Mutations in an antibody Fv designed against a DUF1311 domain-containing protein

The starting design was a 225-residue antibody Fv that sat against a helical surface of a DUF1311 domain-containing protein from Bacteroidota. All structures and effects described here were computed by a predictive model, not measured.

Target sequence: MKKNLLTVLLLLLSVGITQAQTREKAQTQDAETKEAINAFKTVDAELNAVFSKILTQYKSDTEFIKNVKEAQELWLKFRAAEVKAKFPDRTPGTYASGHTICVNDYLTELTVSRIVTLKIWLNGTYEGDICSGSVKIN

Starting design: VH: EVQLVESGGGLVQPGGSLRLSCAASGYTFGSRWMHWVRQAPGKGLEWIGEIDRSDGSTNYADSVKGRFTISADTSKNTAYLQMNSLRAEDTAVYYCARRDRIDPLGYWGQGTLVTVSS VL: DIQMTQSPSSLSASVGDRVTITCRASQSVNLKLHWYQQKPGKAPKLLIKYIVLLESGVPSRFSGSRSGTDFTLTISSLQPEDFATYYCQQSYSTPWTFGQGTKVEIK

Structure prediction before any mutation:
């Protein structure tokens, strides 16, 4: 027990520095995970808002309303299935620690794509568009 | 929270070299990509390259390919732009930028001016 | 390489006007089209991502849309603080490319 106090202090400082670096990395990943979850929640809320606005603006076109509701229900099932296809259930520990980030980023991508498609009905189209279908004329 | 600070800009003669640094601070775990974008005085934005910090792979715009090299210090939160064989048309403000999660450049530095003039 | 062609190169409008800026891609960029705002002497600021998604803190008077390979940034009621240059940018393939920019002047 007559070892150099300086040597013991240097070892304790080295362990402390390593623990601080590990803690900082874990905190940064937790923040990115929360950010990815919130980004998906934001686009999912925007999807719902866009869909509700379409239902309001087109309420007099009962056949379109019936069909767009069915399309949206099927699309929500499709979104869930796409996530399962890309990230199938695996033995615990198979996926990296950032897996939740990747799942939410994929959900965000799929949801943004649907928002763009649905916004066709909010944007409308030009008079004389032979492909207008149910889309309102501006 | 994410802050990017470029440094190393200045006046250099044609044919000369210059090394820019991009120091990042704040919570930025998981952001693999660092980008460089430049803007000549009174002109638009030009993407010039990127580095994937996870494996060191890079991509460059044709205008700088073979003359510029992007690198990163894995022990620091810093990326570098080595500019060689500089030309007058390389005169610009140089920005470093990071992605907002997937693709879009959500985080930008203030820029550093590089002037290439005889 | 994917070229991004913006129009107009500049415009002047009054406060309260509806402003429309167009960006055309030379080929498909899928959903990877973004809009940036840049004020004099400042770095660009991400405004709209993935064609339609407003960045946090961006006022709702800004909106984005797509028709084929044509992309539109709309300011529904122009405000004095909207004086800036606007850029579209594709992130579908490297090299990433910006449009030439559209300078919006408030009259």
């Amino acid at each position: 027990m007559k070892k150099n106090l300086l040597t013991v202090l240097l070892l304790l400082l080295s362990v402390g520095i390593t623990q601080a670096q590990t803690r900082e990395k874990a905190q940064t990943q937790d923040a990115e995970t929360k950010e990815a979850i919130n980004a998906f929640k934001t686009v999912d809320a925007e999807l719902n808002a866009v869909f509700s606005k379409i239902l309001t603006q087109y309420k007099s076109d009962t056949e379109f309303i019936k069909n767009v509701k069915e399309a949206q229900e099927l699309w929500l099932k499709f979104r869930a299935a796409e996530v399962k296809a890309k990230f199938p259930d695996r033995t615990p520990g198979t996926y990296a620690s950032g897996h939740t980030i990747c799942v939410n980023d994929y959900l965000t991508e799929l949801t943004v794509s649907r928002i763009v498609t649905l916004k066709i009905w909010l944007n409308g189209t030009y008079e004389g568009d032979i492909c207008s279908g149910s889309v309102k004329i501006n | 929270e994410v802050q990017l600070v470029e440094s190393g800009g200045g006046l250099v003669q044609p044919g000369g070299s210059l090394r820019l640094s991009c120091a990042a601070s704040g919570y930025t775990f998981g952001s693999r990509w660092m980008h460089w974008v430049r803007q000549a005085p009174g002109k638009g934005l030009e993407w010039i390259g990127e580095i994937d910090r996870s494996d060191g792979s890079t991509n460059y715009a044709d205008s700088v390919k073979g003359r510029f090299t992007i690198s990163a210090d894995t022990s620091k939160n810093t990326a570098y732009l080595q500019m060689n064989s500089l030309r007058a048309e390389d005169t610009a403000v140089y920005y470093c930028a990071r992605r907002d999660r997937i693709d879009p450049l959500g985080y930008w530095g203030q820029g550093t001016l590089v002037t290439v003039s005889s | 390489d994917i070229q991004m062609t913006q129009s107009p190169s500049s415009l002047s409008a009054s406060v309260g006007d509806r402003v429309t800026i167009t960006c055309r891609a030379s080929q498909s960029v899928n959903l990877k089209l973004h809009w940036y705002q840049q004020k004099p002497g400042k770095a660009p600021k991400l405004l709209i991502k993935y064609i339609v998604l407003l960045e946090s803190g961006v006022p709702s008077r800004f909106s984005g849309s797509r028709s084929g390979t044509d992309f539109t940034l709309t300011i529904s009621s122009l405000q004095p603080e909207d004086f800036a240059t606007y850029y579209c940018q594709q992130s579908y393939s490297t090299p990433w490319t910006f449009g030439q920019g559209t300078k919006v002047e408030i009259k």

Binder residues are labelled HC (heavy chain) or LC (light chain) and numbered sequentially along each chain. The heavy chain faced an acidic region. HC R101 formed salt bridges with target E35 and D105 and lay against A36, HC I102 met target D105 and E109, and HC G30 made a backbone hydrogen bond to target E32. The light chain covered a more hydrophobic patch, with LC L31 on target V112, S113 and V116, LC Y50 on target V112, LC V52 on target V116 and K119, and LC L53 on target V43. Each round mutated the best design so far, called the template.

Round 1 combined HC F29N with LC L31Q. The phenylalanine had grazed target T28 and E32, while the leucine had rested on target V112, S113 and V116. The pair was predicted to be harmless but offered no gain and was not kept. HC N29 hydrogen-bonded to target T28, and LC Q31 to target S113. These polar contacts may have offset the lost packing against the two valines.

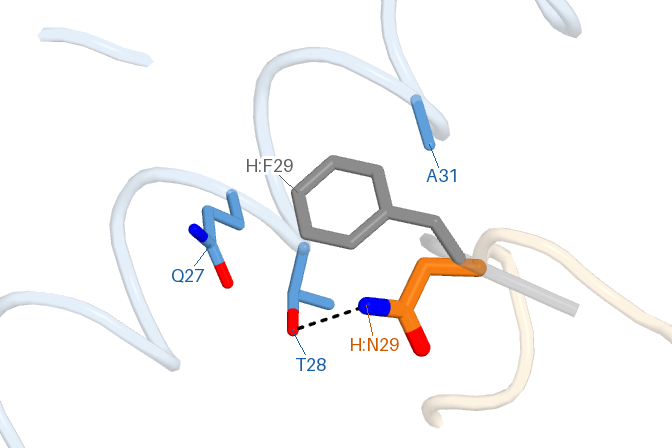
HC F29N near target Q27, T28 and A31, with the old side chain in gray overlaid on the new pose, the new one in orange and the target in blue. In every panel, a dashed line is a polar contact in that particular model; the text counts only contacts that most of the models share.

Round 2 tested HC Y27F, removing the hydroxyl from a tyrosine that had brushed target T28. The predicted effect was neutral, and the template stood. The phenylalanine had no stable target contact, suggesting a peripheral position.

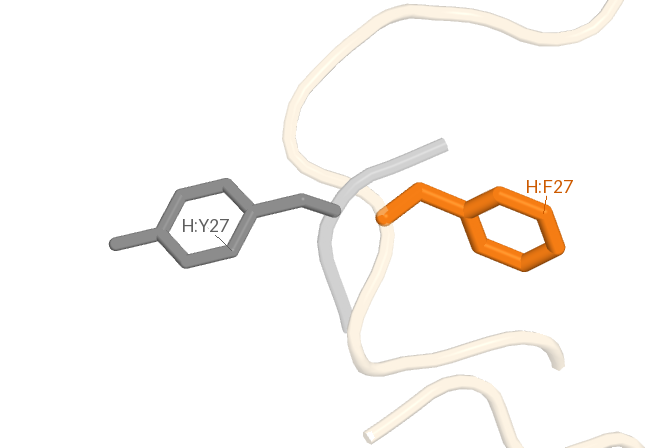
HC Y27F, with no target residue near enough to draw.

In round 3, LC Y50W enlarged an aromatic ring lying on target V112. This was predicted to be helpful and entered the template. The tryptophan stayed on V112, and LC V52 gained contact with target I115. The broader ring may have seated the loop better on the hydrophobic patch.

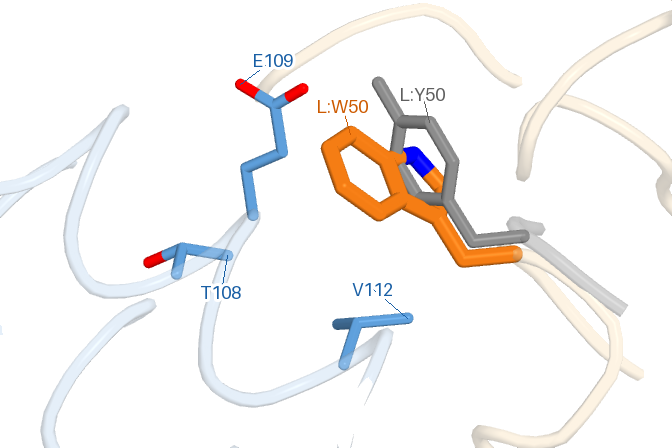
LC Y50W beside target T108, E109 and V112.

Round 4 paired HC R101K with LC L53F. The arginine had lain against target E35 and A36 and formed a salt bridge with D105, and the leucine had touched target V43, E46 and V112. The combination was predicted to be very harmful and was discarded. The Fv could not be placed reliably, so its contacts were unknown. Lysine may have lacked arginine's reach, or phenylalanine may have been too bulky, but neither was tested alone.

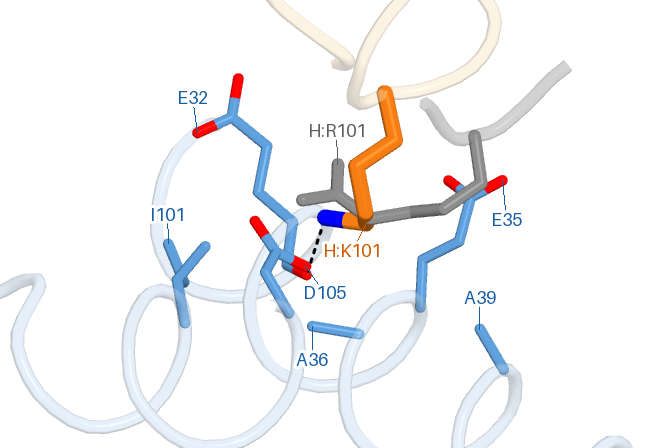
HC R101K with target E32, E35, A36, A39, I101 and D105.

Round 5 introduced HC Y27K and HC G30N. Both old residues had skimmed target E35, and the glycine also T28 and E32. Predicted to be harmless but no better, the pair was left out. HC K27 found no lasting partner, whereas HC N30 met target A31 and E32 and hydrogen-bonded to E35. The added contacts thus brought no net benefit.

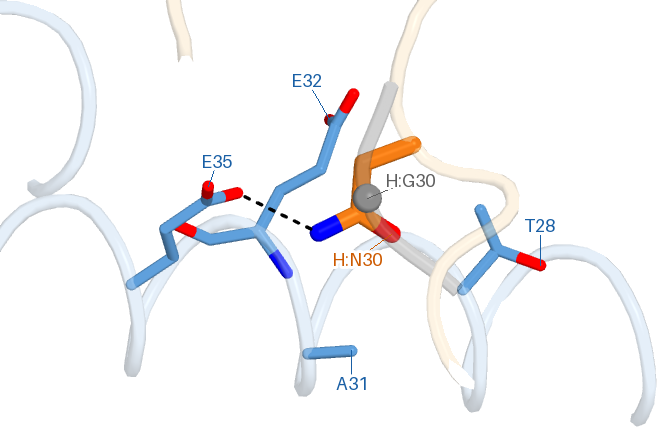
HC G30N near target T28, A31, E32 and E35.

Round 6 made HC I102Y and LC W50K. The isoleucine had no stable contact in this template, and the tryptophan had covered target V112. Together they were predicted to be harmful and were dropped. HC Y102 packed against and hydrogen-bonded to target T108, and other heavy-chain contacts appeared at target T28 and E32, but LC K50 only grazed target E109 and V112. The loss of aromatic packing plausibly outweighed the gains, although the mutations were not separated.

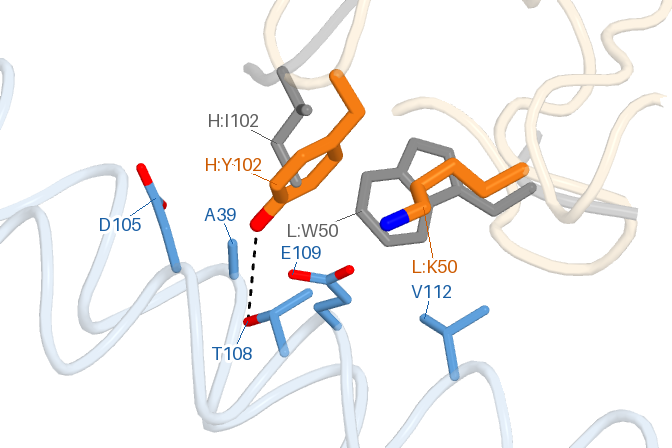
LC W50K and HC I102Y with target A39, D105, T108, E109 and V112.

Round 7 combined HC R53E, at a residue with no persistent target contact, and LC V52S, at a valine resting on target I115, V116 and K119. The prediction was that the pair was harmful, so the template remained. HC E53 also lacked a partner, and LC S52 scarcely reached target V116 and K119. HC I102 gained target T108, but LC L31 lost target V112 and LC L53 lost target V43. The small polar serine probably loosened the light chain's packing, though an effect of the charge reversal could not be excluded.

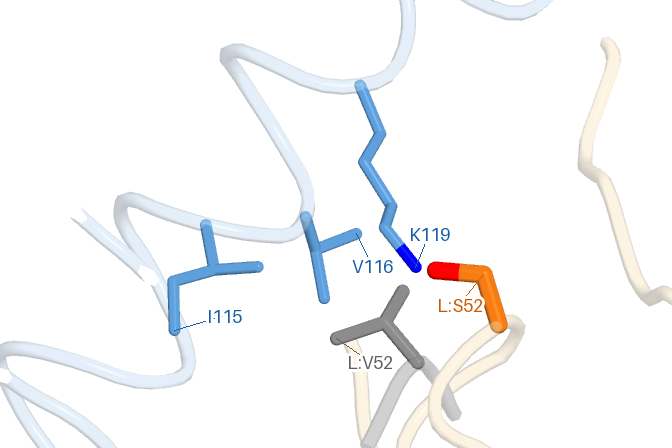
LC V52S beside target I115, V116 and K119.

Round 8 brought in HC G30T and HC D100S. The glycine had lightly touched target T28, E32 and E35, and the aspartate had made no stable contact. The pair was predicted to be helpful, and both were carried forward. HC T30 only brushed target A31 and E35, and HC S100 had no steady partner in this model. Elsewhere, HC R32 came against target E32 and HC R101 formed a salt bridge with it, while LC L53 lost target V43. Removing a negative charge near an acidic surface may have helped, but the credit could not be assigned to either mutation.

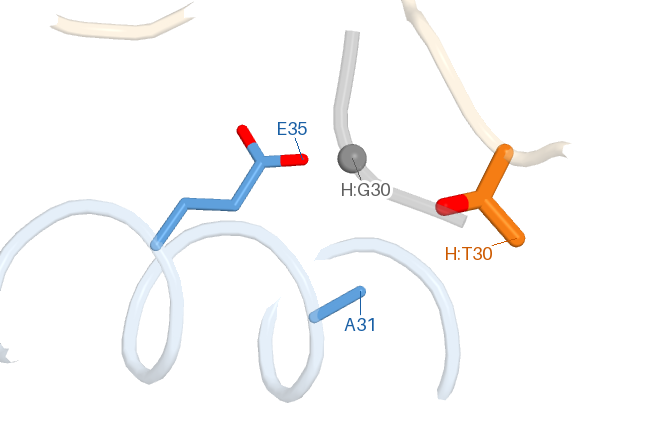
HC G30T near target A31 and E35, with the old binder overlaid on the new pose.

In round 9, LC E55Q removed a charge from a residue without stable target contact. It was predicted to be harmless, with no advantage, and was not adopted. The glutamine did not engage the target either, consistent with the unchanged result.

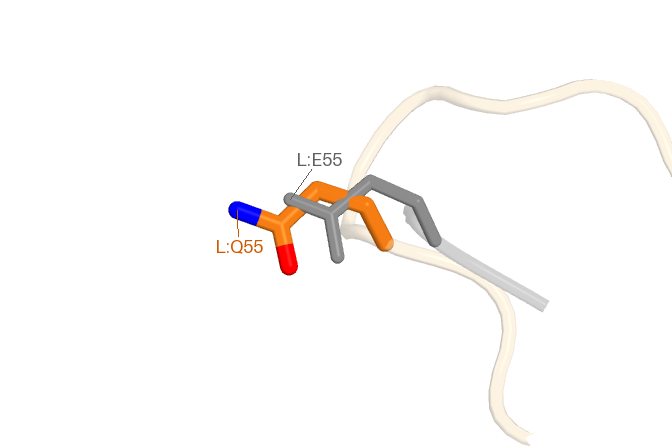
LC E55Q, with no target residue within drawing distance.

Round 10 joined LC L31F to LC I51D. The leucine had contacted target E109, V112 and S113, and the isoleucine target V116. These mutations were predicted to be severely harmful and were rejected. Both new residues kept the same partners, but the pose shifted. LC K32 gained a salt bridge to target E109, while LC W50 lost that residue, HC R32 lost its packing on target E32, and LC V52 lost a backbone hydrogen bond to target K119. A carboxylate against valine, crowding by the phenyl ring, or both may have been responsible.

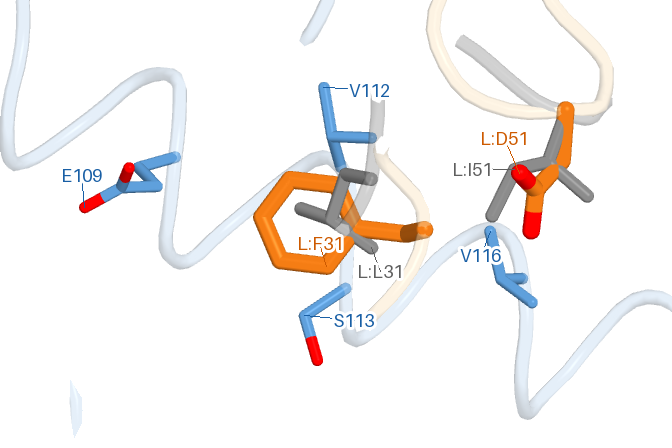
LC L31F and LC I51D with target E109, V112, S113 and V116.

Round 11 tested LC V52S alone. The valine had lain against target I115, V116 and K119, with a backbone hydrogen bond to K119. The mutation was predicted to be very harmful, and the valine stayed. Serine preserved the hydrogen bond but lost the packing, and a new contact between LC L53 and target V112 did not compensate. This pointed to the value of the nonpolar side chain and suggested that the same mutation had contributed in round 7.

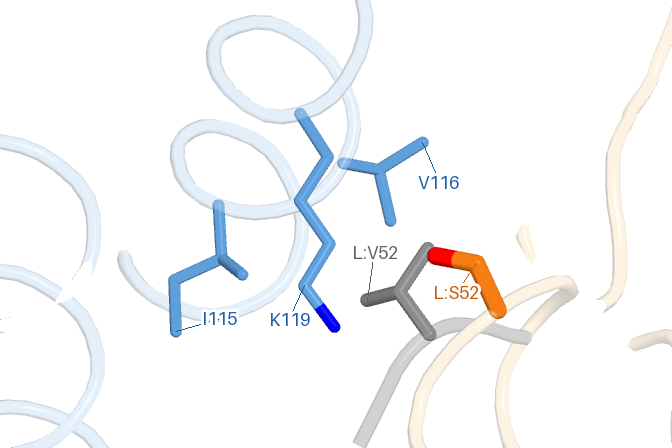
LC V52S with target I115, V116 and K119.

Round 12 combined LC L31I with LC E55Q. The leucine had sat on target E109, V112 and S113, while the glutamate had no stable contact. The pair was predicted to be helpful and became part of the template. In a shifted pose, LC I31 retained target E109 and V112, LC Q55 remained unengaged, and LC N30 gained packing and a hydrogen bond with target E109. HC R101 exchanged its salt bridge to target E32 for packing, LC W50 lost target E109, and LC V52 lost target V116. Since LC E55Q alone had been neutral on the same template, isoleucine was the likelier cause, perhaps because its branching reseated the loop.

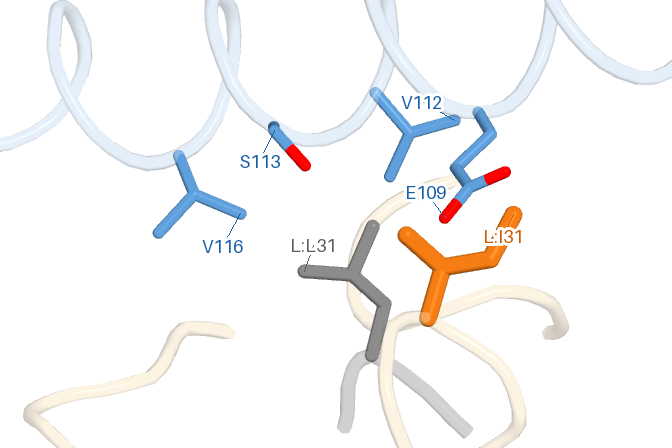
LC L31I beside target E109, V112, S113 and V116.

Round 13 introduced HC S100H and HC I102K. In this template the serine had hydrogen-bonded to target E35, and the isoleucine had leaned on the same residue. A strongly harmful effect was predicted, and neither was kept. HC H100 maintained the hydrogen bond and HC K102 formed a salt bridge with target E109, but the pose moved. HC R32 lost its salt bridge to target E32, and packing was lost between LC N30 and target E109 and between LC L53 and target E46. The longer side chains may have displaced the Fv from a better arrangement.

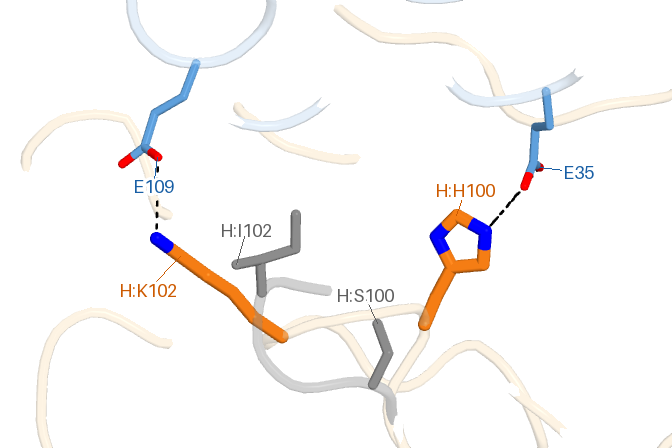
HC I102K and HC S100H near target E35 and E109, with the old binder overlaid on the new pose.

Round 14 made HC S100T and HC D103R. The serine had hydrogen-bonded to target E35, and the aspartate had held a like charge close to it. The pair was predicted to be very harmful and was set aside. HC T100 kept the hydrogen bond, HC R103 formed a salt bridge with target E35, and both packed against it. HC I102 gained target D105, while HC R101 and LC N30 lost packing on target E32 and E109, respectively. These contacts did not readily explain so large a decline.

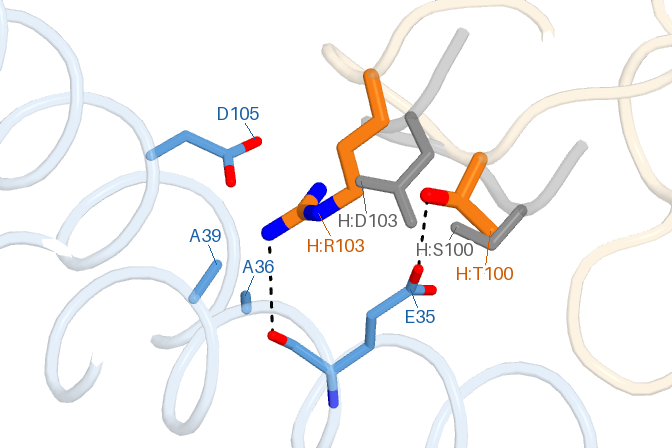
HC D103R and HC S100T with target E35, A36, A39 and D105.

The best design was the template from round 12, carrying HC G30T and D100S and LC L31I, Y50W and E55Q. It was predicted to be far better than the start, with moderate confidence in the modelled interface.

Final design: VH: EVQLVESGGGLVQPGGSLRLSCAASGYTFTSRWMHWVRQAPGKGLEWIGEIDRSDGSTNYADSVKGRFTISADTSKNTAYLQMNSLRAEDTAVYYCARRSRIDPLGYWGQGTLVTVSS VL: DIQMTQSPSSLSASVGDRVTITCRASQSVNIKLHWYQQKPGKAPKLLIKWIVLLQSGVPSRFSGSRSGTDFTLTISSLQPEDFATYYCQQSYSTPWTFGQGTKVEIK

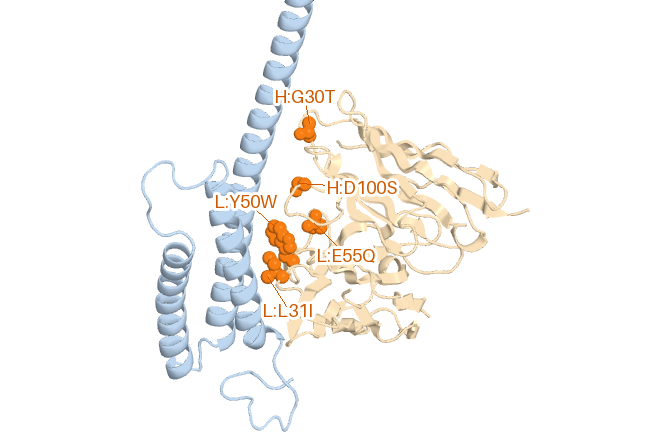
The whole final complex, with the target in pale blue, the binder in pale orange and the side chains that differ from the start as orange spheres.

Overall, the predictions favored nonpolar light-chain residues over the target's hydrophobic patch. LC W50 covered target A39, V43, T108 and V112, while the branched LC I31, I51 and V52 met target V112, V116 and I115, respectively. At the margins, LC L53 lay on target E46, framework LC R66 reached target V116, and LC N30 hydrogen-bonded to target E109. On the acidic side, the favored design used HC R32 and R101 to pair with target E32 and D105, and a small, neutral HC S100 to hydrogen-bond to target E35.

The clearest thing to avoid was serine at LC 52. Charged residues at LC 50 or 51, phenylalanine at LC 31 or 53, lysine at HC 101, and larger residues at HC 100, 102 or 103 were also disfavored, though only as members of pairs. New salt bridges did not rescue designs that gave up existing packing.